Student: The target is an integrase DNA-binding domain-containing protein from an uncultured Oscillibacter, possibly just one domain of it.

Target sequence: MPDKRKDSKGRTLRNDETQQPDGRYKFRYTYENGERRTVYSWKLVATDKLKDGQRGQESLREKEKRILKDLDGHIKTKRGESYS

The binder is a nanobody, numbered sequentially along its chain.

Starting sequence: QVQLVESGGGSVQAGGSLRLSCAASGSTSSIYAEGWFRQAPGKEREGVAALFYDEGTSYYANSVKGRFTVSLDNAKNTVYLQMNSLKPEDTALYYCAASAGPATSISDLSAWAYWGQGTQVTVSA

Predicted starting complex, target first:
């Protein structure tokens, strides 16, 4: 069976998550009307620490939670269930 | 605490370019937004350009769109304002500022907790 994708620390990434060559995490999702959108963070989870010079306190998975909650509130179609 | 030091101001003829630098030090991991404001004599301080890090968005005043670019160099802990096609109306004292709170409005100056001392930009006709 193929291995699940992992980040540079060996943690398993979700289907719509990737880690970029520069170390940032990326989440892609479909917004209202089918528009594809992308968000980034240096942190995968809230307890990750920023390195000197890096900006942005919200982790990728905190952004995902907020985005999927907002999409569920605006669109009756549930898109966030792919992470269960 | 965050300290901000601007540099790169000066005099230039209309149509010229300048790049302003804002070196940040201290607790820079607590910064939620960084940007540039300007104030001409007798006018109120106005937002020019900013980066909002958690949103991943940028702001540009309508008067500078297409001419100015704000960017961050993570390795140098420095925010830049590249100013191209400068006009005499861009003449002002330019301030670097940073917000320590989430979701900061560019129009609410009180939300920007940290300020540099300013660098003068003068554009002659």
């Amino acid at each position: 069976m193929p291995d699940k994708r992992k980040d540079s620390k060996g943690r398993t990434l979700r289907n719509d998550e990737t880690q970029q060559p520069d170390g940032r995490y990326k989440f892609r999702y479909t917004y209202e009307n089918g528009e594809r959108r992308t968000v980034y963070s240096w942190k995968l989870v809230a307890t990750d620490k920023l390195k000197d010079g890096q900006r942005g306190q919200e982790s990728l998975r905190e952004k995902e939670k907020r985005i999927l909650k907002d999409l569920d509130g605006h669109i009756k179609t549930k898109r966030g269930e792919s992470y269960s | 605490q965050v300290q901000l030091v601007e540099s790169g101001g000066g005099s230039v003829q209309a149509g010229g370019s300048l790049r302003l630098s804002c070196a940040a030090s201290g607790s820079t991991s607590s910064i939620y937004a960084e940007g540039w404001f300007r104030q001409a004599p007798g006018k109120e301080r106005e937002g020019v350009a900013a980066l909002f890090y958690d949103e991943g968005t940028s702001y540009y005043a309508n008067s500078v769109k297409g001419r100015f670019t704000v960017s961050l160099d993570n390795a140098k802990n420095t925010v830049y304002l590249q100013m191209n096609s400068l006009k005499p109306e861009d003449t002002a004292l330019y301030y670097c500022a940073a917000s320590a709170g989430p979701a900061t409005s560019i129009s609410d100056l009180s939300a920007w907790a940290y300020w540099g001392q300013g660098t003068q930009v003068t554009v002659s006709a």

Where does it sit?

Tutor: Mainly on the target's loop from L50 to E58, beside a strand carrying V39 and Y40 and a helix carrying K63 and R66. The structures and binding effects here are all computed, not measured. Each mutant is built on and compared with the best design so far, the reference.

Student: Binder T28 in CDR1 grazes target D52, G53 and R55. Binder D54 in CDR2 packs against G56 and E58 and hydrogen-bonds with Q57, E58 and K63. How would you characterise T28D with D54V?

Tutor: Predicted binding suffers badly, and no reliable pose emerges. Valine cannot make aspartate's side-chain hydrogen bonds, but either replacement could be responsible.

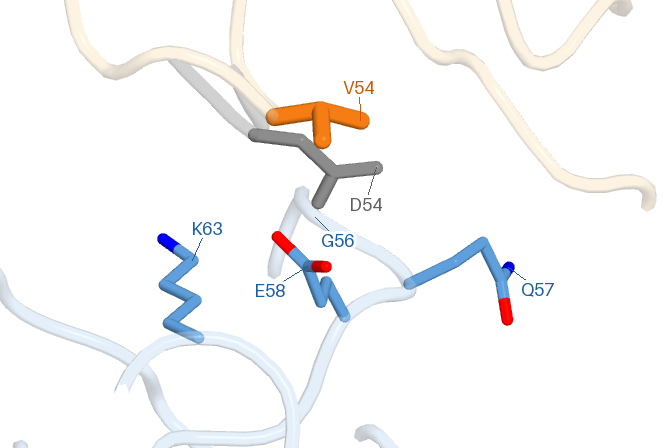
D54V on the reference pose near target G56, Q57, E58 and K63, with the old side chain gray, the new orange and target residues blue. Only one of the repeated predictions is pictured each time, with dashes for its possible hydrogen bonds; a bond that most other predictions lack is treated as absent in the text.

Student: Binder E34 in CDR1 forms a salt bridge with target R55. Where does E34I land?

Tutor: Far below the reference in the prediction, with no dependable pose. Isoleucine probably leaves the arginine without a charge partner.

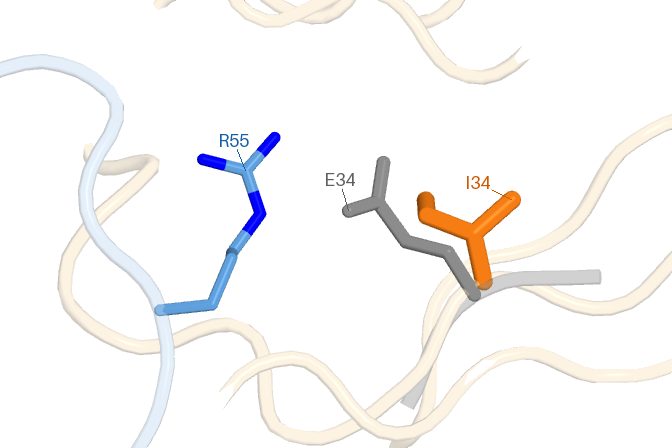
E34I on the reference pose, beside target R55.

Student: What would you anticipate from E34W with D54N, at that salt bridge and the contact with target G56 to E58?

Tutor: A steep predicted decline, with the placement uncertain. Losing the acid at 34 could suffice, so this says little about N54.

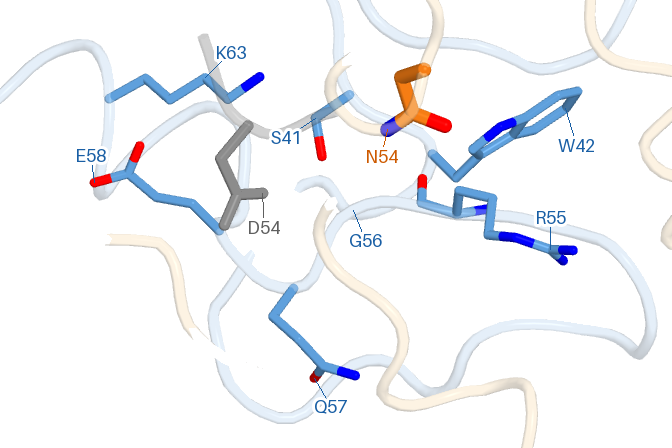
D54N on the reference pose, near target R55 to E58 and K63.

Student: In CDR1, S29 rests on target L50 and bonds to Q57 through its backbone, while I31 rests on R55. Does S29F with I31M lose affinity?

Tutor: Yes, it is predicted to, and its pose is unresolved. The larger or longer side chains may fit the target loop poorly.

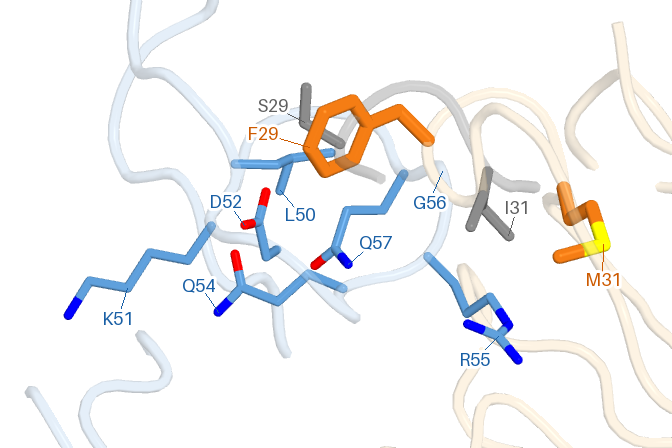
S29F and I31M near target L50, R55 and Q57.

Student: How does S29I with S30T affect binding? Besides S29's contacts with target L50 and Q57, binder S30 brushes Q57.

Tutor: Unfavourably, in the model. The binder shifts: I29 keeps L50, T30 has no steady contact, and I29 and I31 form backbone bonds with target G56. Binder D54 and N74 lose hydrogen bonds to the target's backbone, which may outweigh those gains.

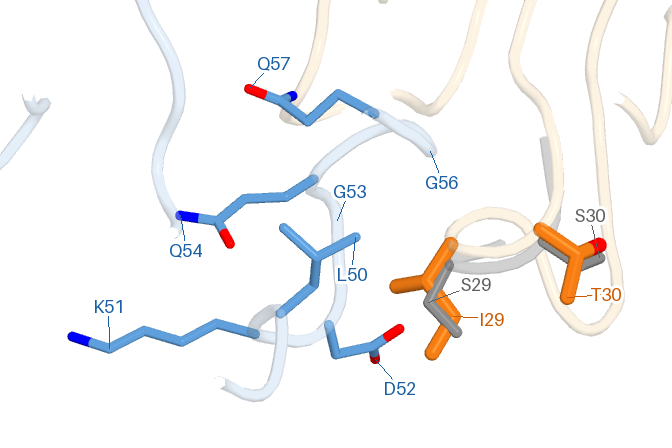
S29I and S30T near target L50, G56 and Q57.

Student: Where does T28A with E34V land, replacing the light touch on the target loop and R55's partner?

Tutor: Far below the reference, with no convincing predicted pose. The missing salt bridge is again the likely cause, though T28A is not separated from it.

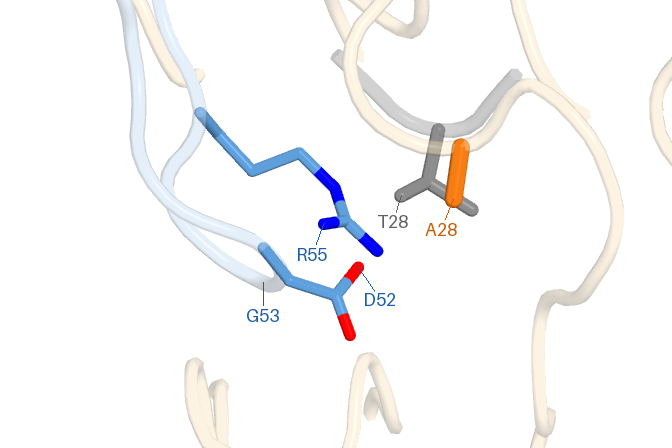
T28A on the reference pose, near target D52, G53 and R55.

Student: What would you expect from S30L with E34Y, at the positions facing target Q57 and R55?

Tutor: A large predicted decline, and no settled pose. Tyrosine can hydrogen-bond but lacks glutamate's charge; leucine may also contribute.

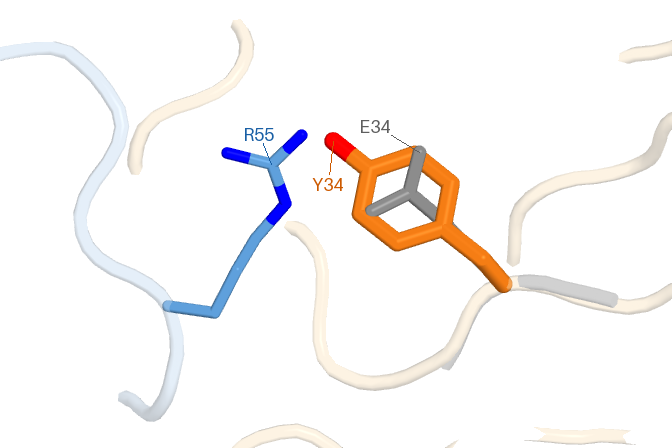
E34Y on the reference pose, beside target R55.

Student: Binder Y53 in CDR2 packs against target R55, and D54 bonds to the backbone of Q57 and E58. Does Y53F with D54E lose affinity?

Tutor: Yes, by prediction, and the pose is doubtful. Both replacements are conservative, so perhaps the tyrosine's hydroxyl or the shorter reach at 54 matters.

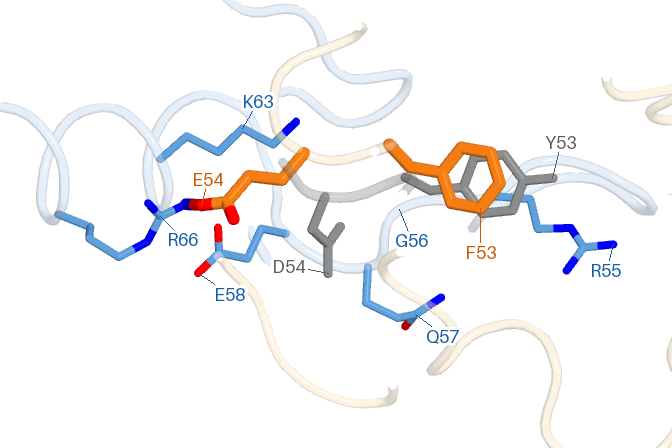
Y53F and D54E near target R55 to E58, K63 and R66.

Student: Characterise S30D with Y53W, where the old residues graze target Q57 and pack on R55.

Tutor: Modelled binding suffers heavily, with no trustworthy pose. Tryptophan might crowd R55, or aspartate might disturb CDR1.

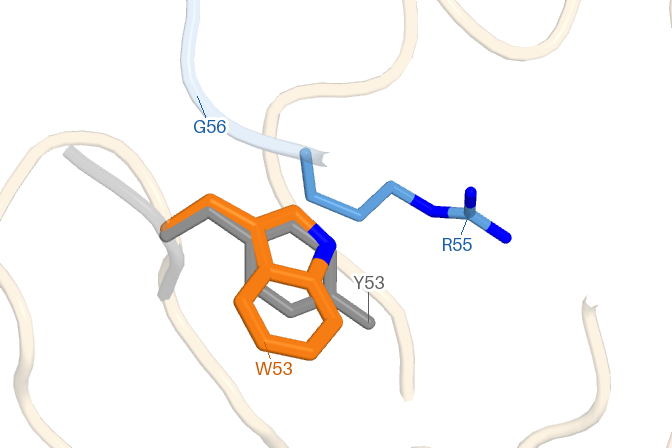
Y53W on the reference pose, near target R55 and G56.

Student: Where does S30R alone land, given the serine's faint contact with target Q57?

Tutor: Far below the reference in predicted binding, without a firm pose. That faint contact doesn't explain it. A long cation may be unwelcome near this lysine- and arginine-bearing loop.

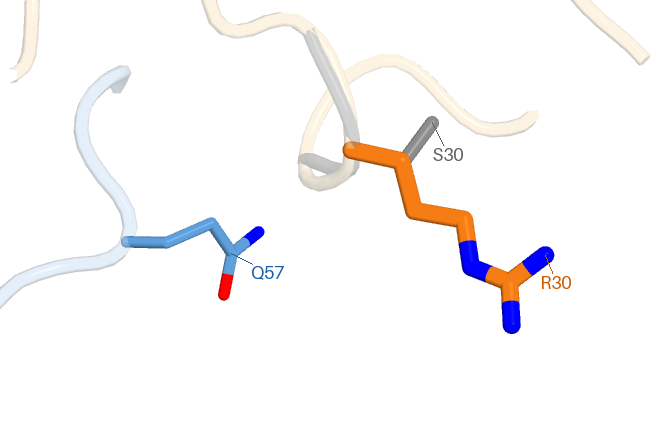
S30R on the reference pose, beside target Q57.

Student: E34 and Y53 both touch target R55. What would you anticipate from E34W with Y53D?

Tutor: A sharp predicted decline, with no clear placement. An acid at 53 apparently cannot make up for removing both the original acid and the ring.

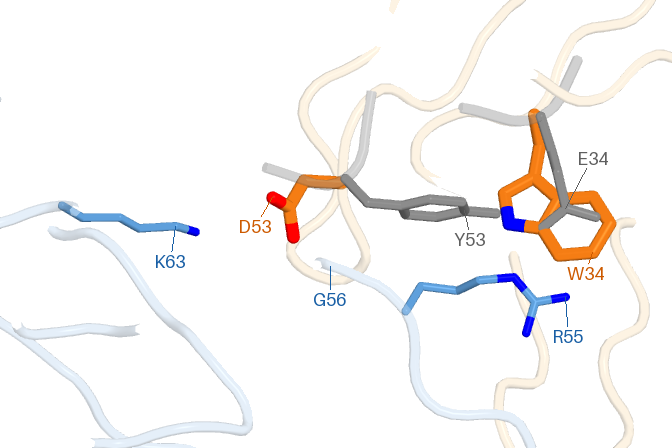
Y53D and E34W on the reference pose, near target R55, G56 and K63.

Student: Binder G101 in CDR3 has no steady target contact. Does G101K lose affinity?

Tutor: No, it gains predicted affinity and becomes the reference. K101 has no steady contact either, but the pose shifts. Binder S29 leaves target L50 and pairs its backbone with G56 and Q57, while Y32 stops packing on Q57. The effect looks indirect; replacing a flexible glycine may restrain CDR3.

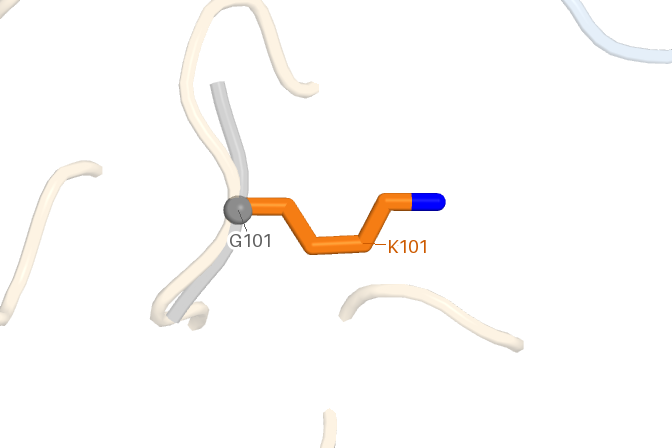
G101K, with the old binder laid onto the new pose and no target residue close enough to draw.

Student: How does S30R with P102I affect this reference? S30 skims target Q57, and P102 in CDR3 skims E58 and R66.

Tutor: Predicted binding suffers greatly. I102 packs on E58, but R30 finds no steady partner, and binder S29 and Y32 lose hydrogen bonds to Q57 and E58. Given its earlier result, S30R is the likelier cause.

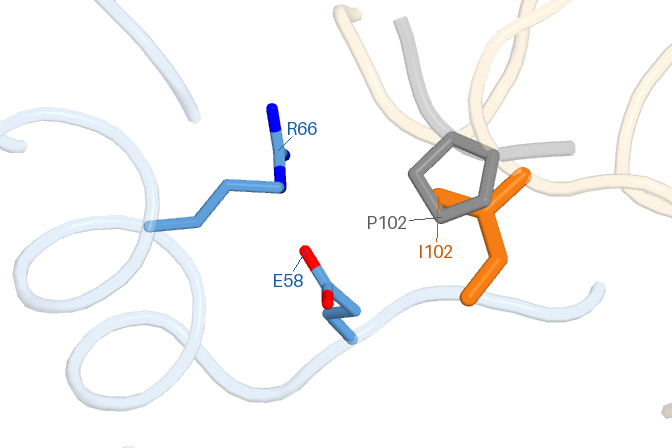
P102I beside target E58 and R66.

Student: Binder Y32 in CDR1 packs on target G56 and E58 and bonds to the backbone of Q57 and E58. The binder's own G56, in CDR2, grazes target Y40. Where does Y32N with G56D land?

Tutor: Above the reference in the prediction, so both are kept. N32 only brushes target G56 and Q57, but D56 packs against Y40 and forms a salt bridge with target R24. That charge pair may outweigh the lost ring contacts, though neither replacement is tested alone.

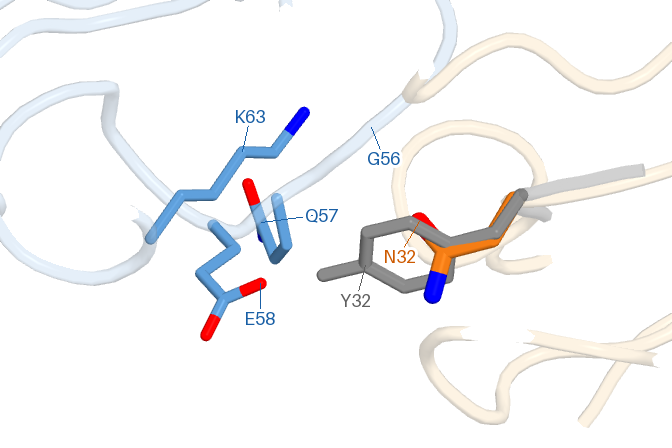
Y32N near target G56, Q57, E58 and K63.

Student: What would you anticipate from S30N, with the serine still just touching target Q57?

Tutor: A large predicted decline. N30 touches Q57 just as lightly, but the binder shifts. Its Y53 and D54 gain hydrogen bonds, while S29 loses its bonds to target G56 and Q57. Serine may help CDR1 hold its shape.

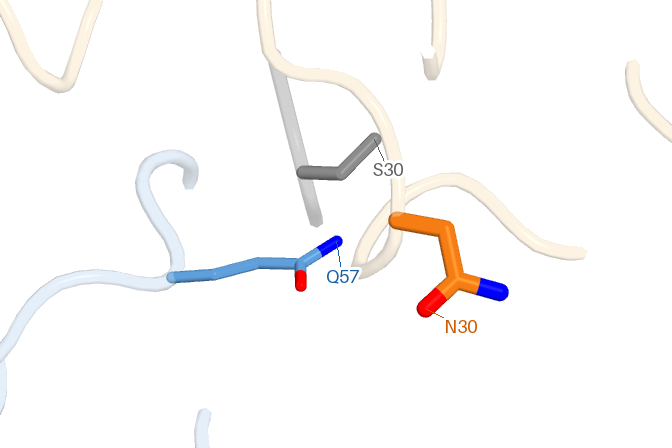
S30N beside target Q57.

Student: In the current reference, E34 pairs with target R55. D54 forms a backbone bond with Y40 and a salt bridge with K63, but lies near the like-charged E58. Does E34D with D54N lose affinity?

Tutor: No, predicted affinity rises, and both are kept. In a shifted pose, D34 retains the salt bridge and also packs on R55. N54 bonds to the backbone of target Q57 and E58, and through its own backbone to R66. Binder S29 trades some hydrogen bonds for renewed packing on L50. The neutral amide plausibly relieves repulsion from E58, but the credit belongs to the pair.

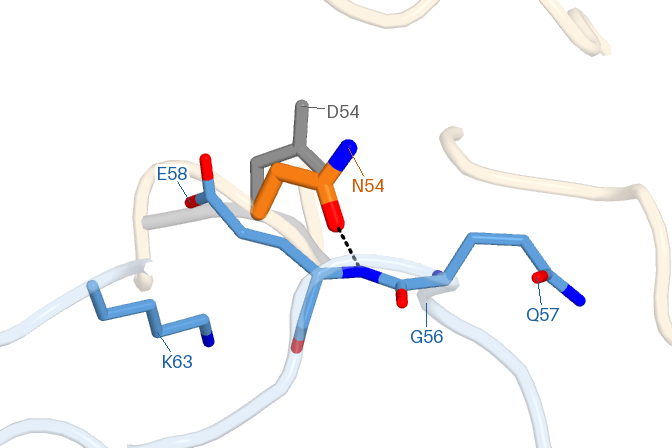
D54N near target G56, Q57, E58 and K63, with the old binder laid onto the new pose.

Student: Which design is best overall?

Tutor: This one, carrying Y32N, E34D, D54N, G56D and G101K. Its predicted binding is far better than the start's, and the modelled interface is confident.

Final sequence: QVQLVESGGGSVQAGGSLRLSCAASGSTSSINADGWFRQAPGKEREGVAALFYNEDTSYYANSVKGRFTVSLDNAKNTVYLQMNSLKPEDTALYYCAASAKPATSISDLSAWAYWGQGTQVTVSA

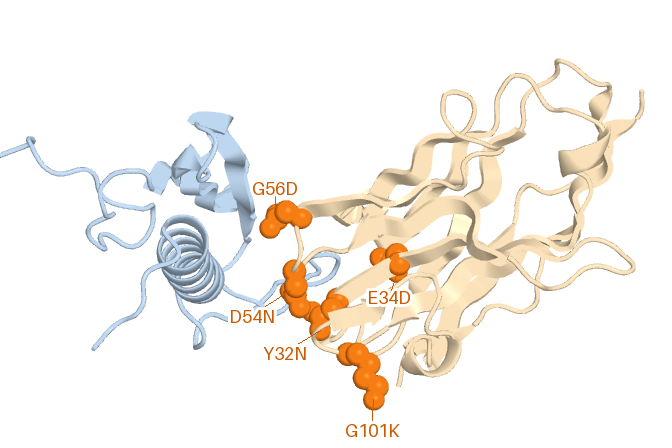
The final complex, target pale blue and binder pale orange, with side chains that differ from the start as orange spheres.

Student: So what does this target want from a binder?

Tutor: The predictions favour surrounding target R55 with an acid at binder 34, packing from I31, Y53 and framework L72, and a hydrogen bond from framework N77. They favour small polar residues along the same loop: S29 against target L50 and Q57, N32 and N54 bonding to its backbone, and N74 at G53. Aspartate at binder 56 suits the neighbouring basic surface, finally pairing with target K63 and contacting V39 and Y40. Lysine at 101 seems to help indirectly.

They argue against uncharged residues at 34 and against replacing S30, however slight its contact. Enlarging S29 or replacing Y53 also looks unpromising, although that evidence comes only from paired replacements.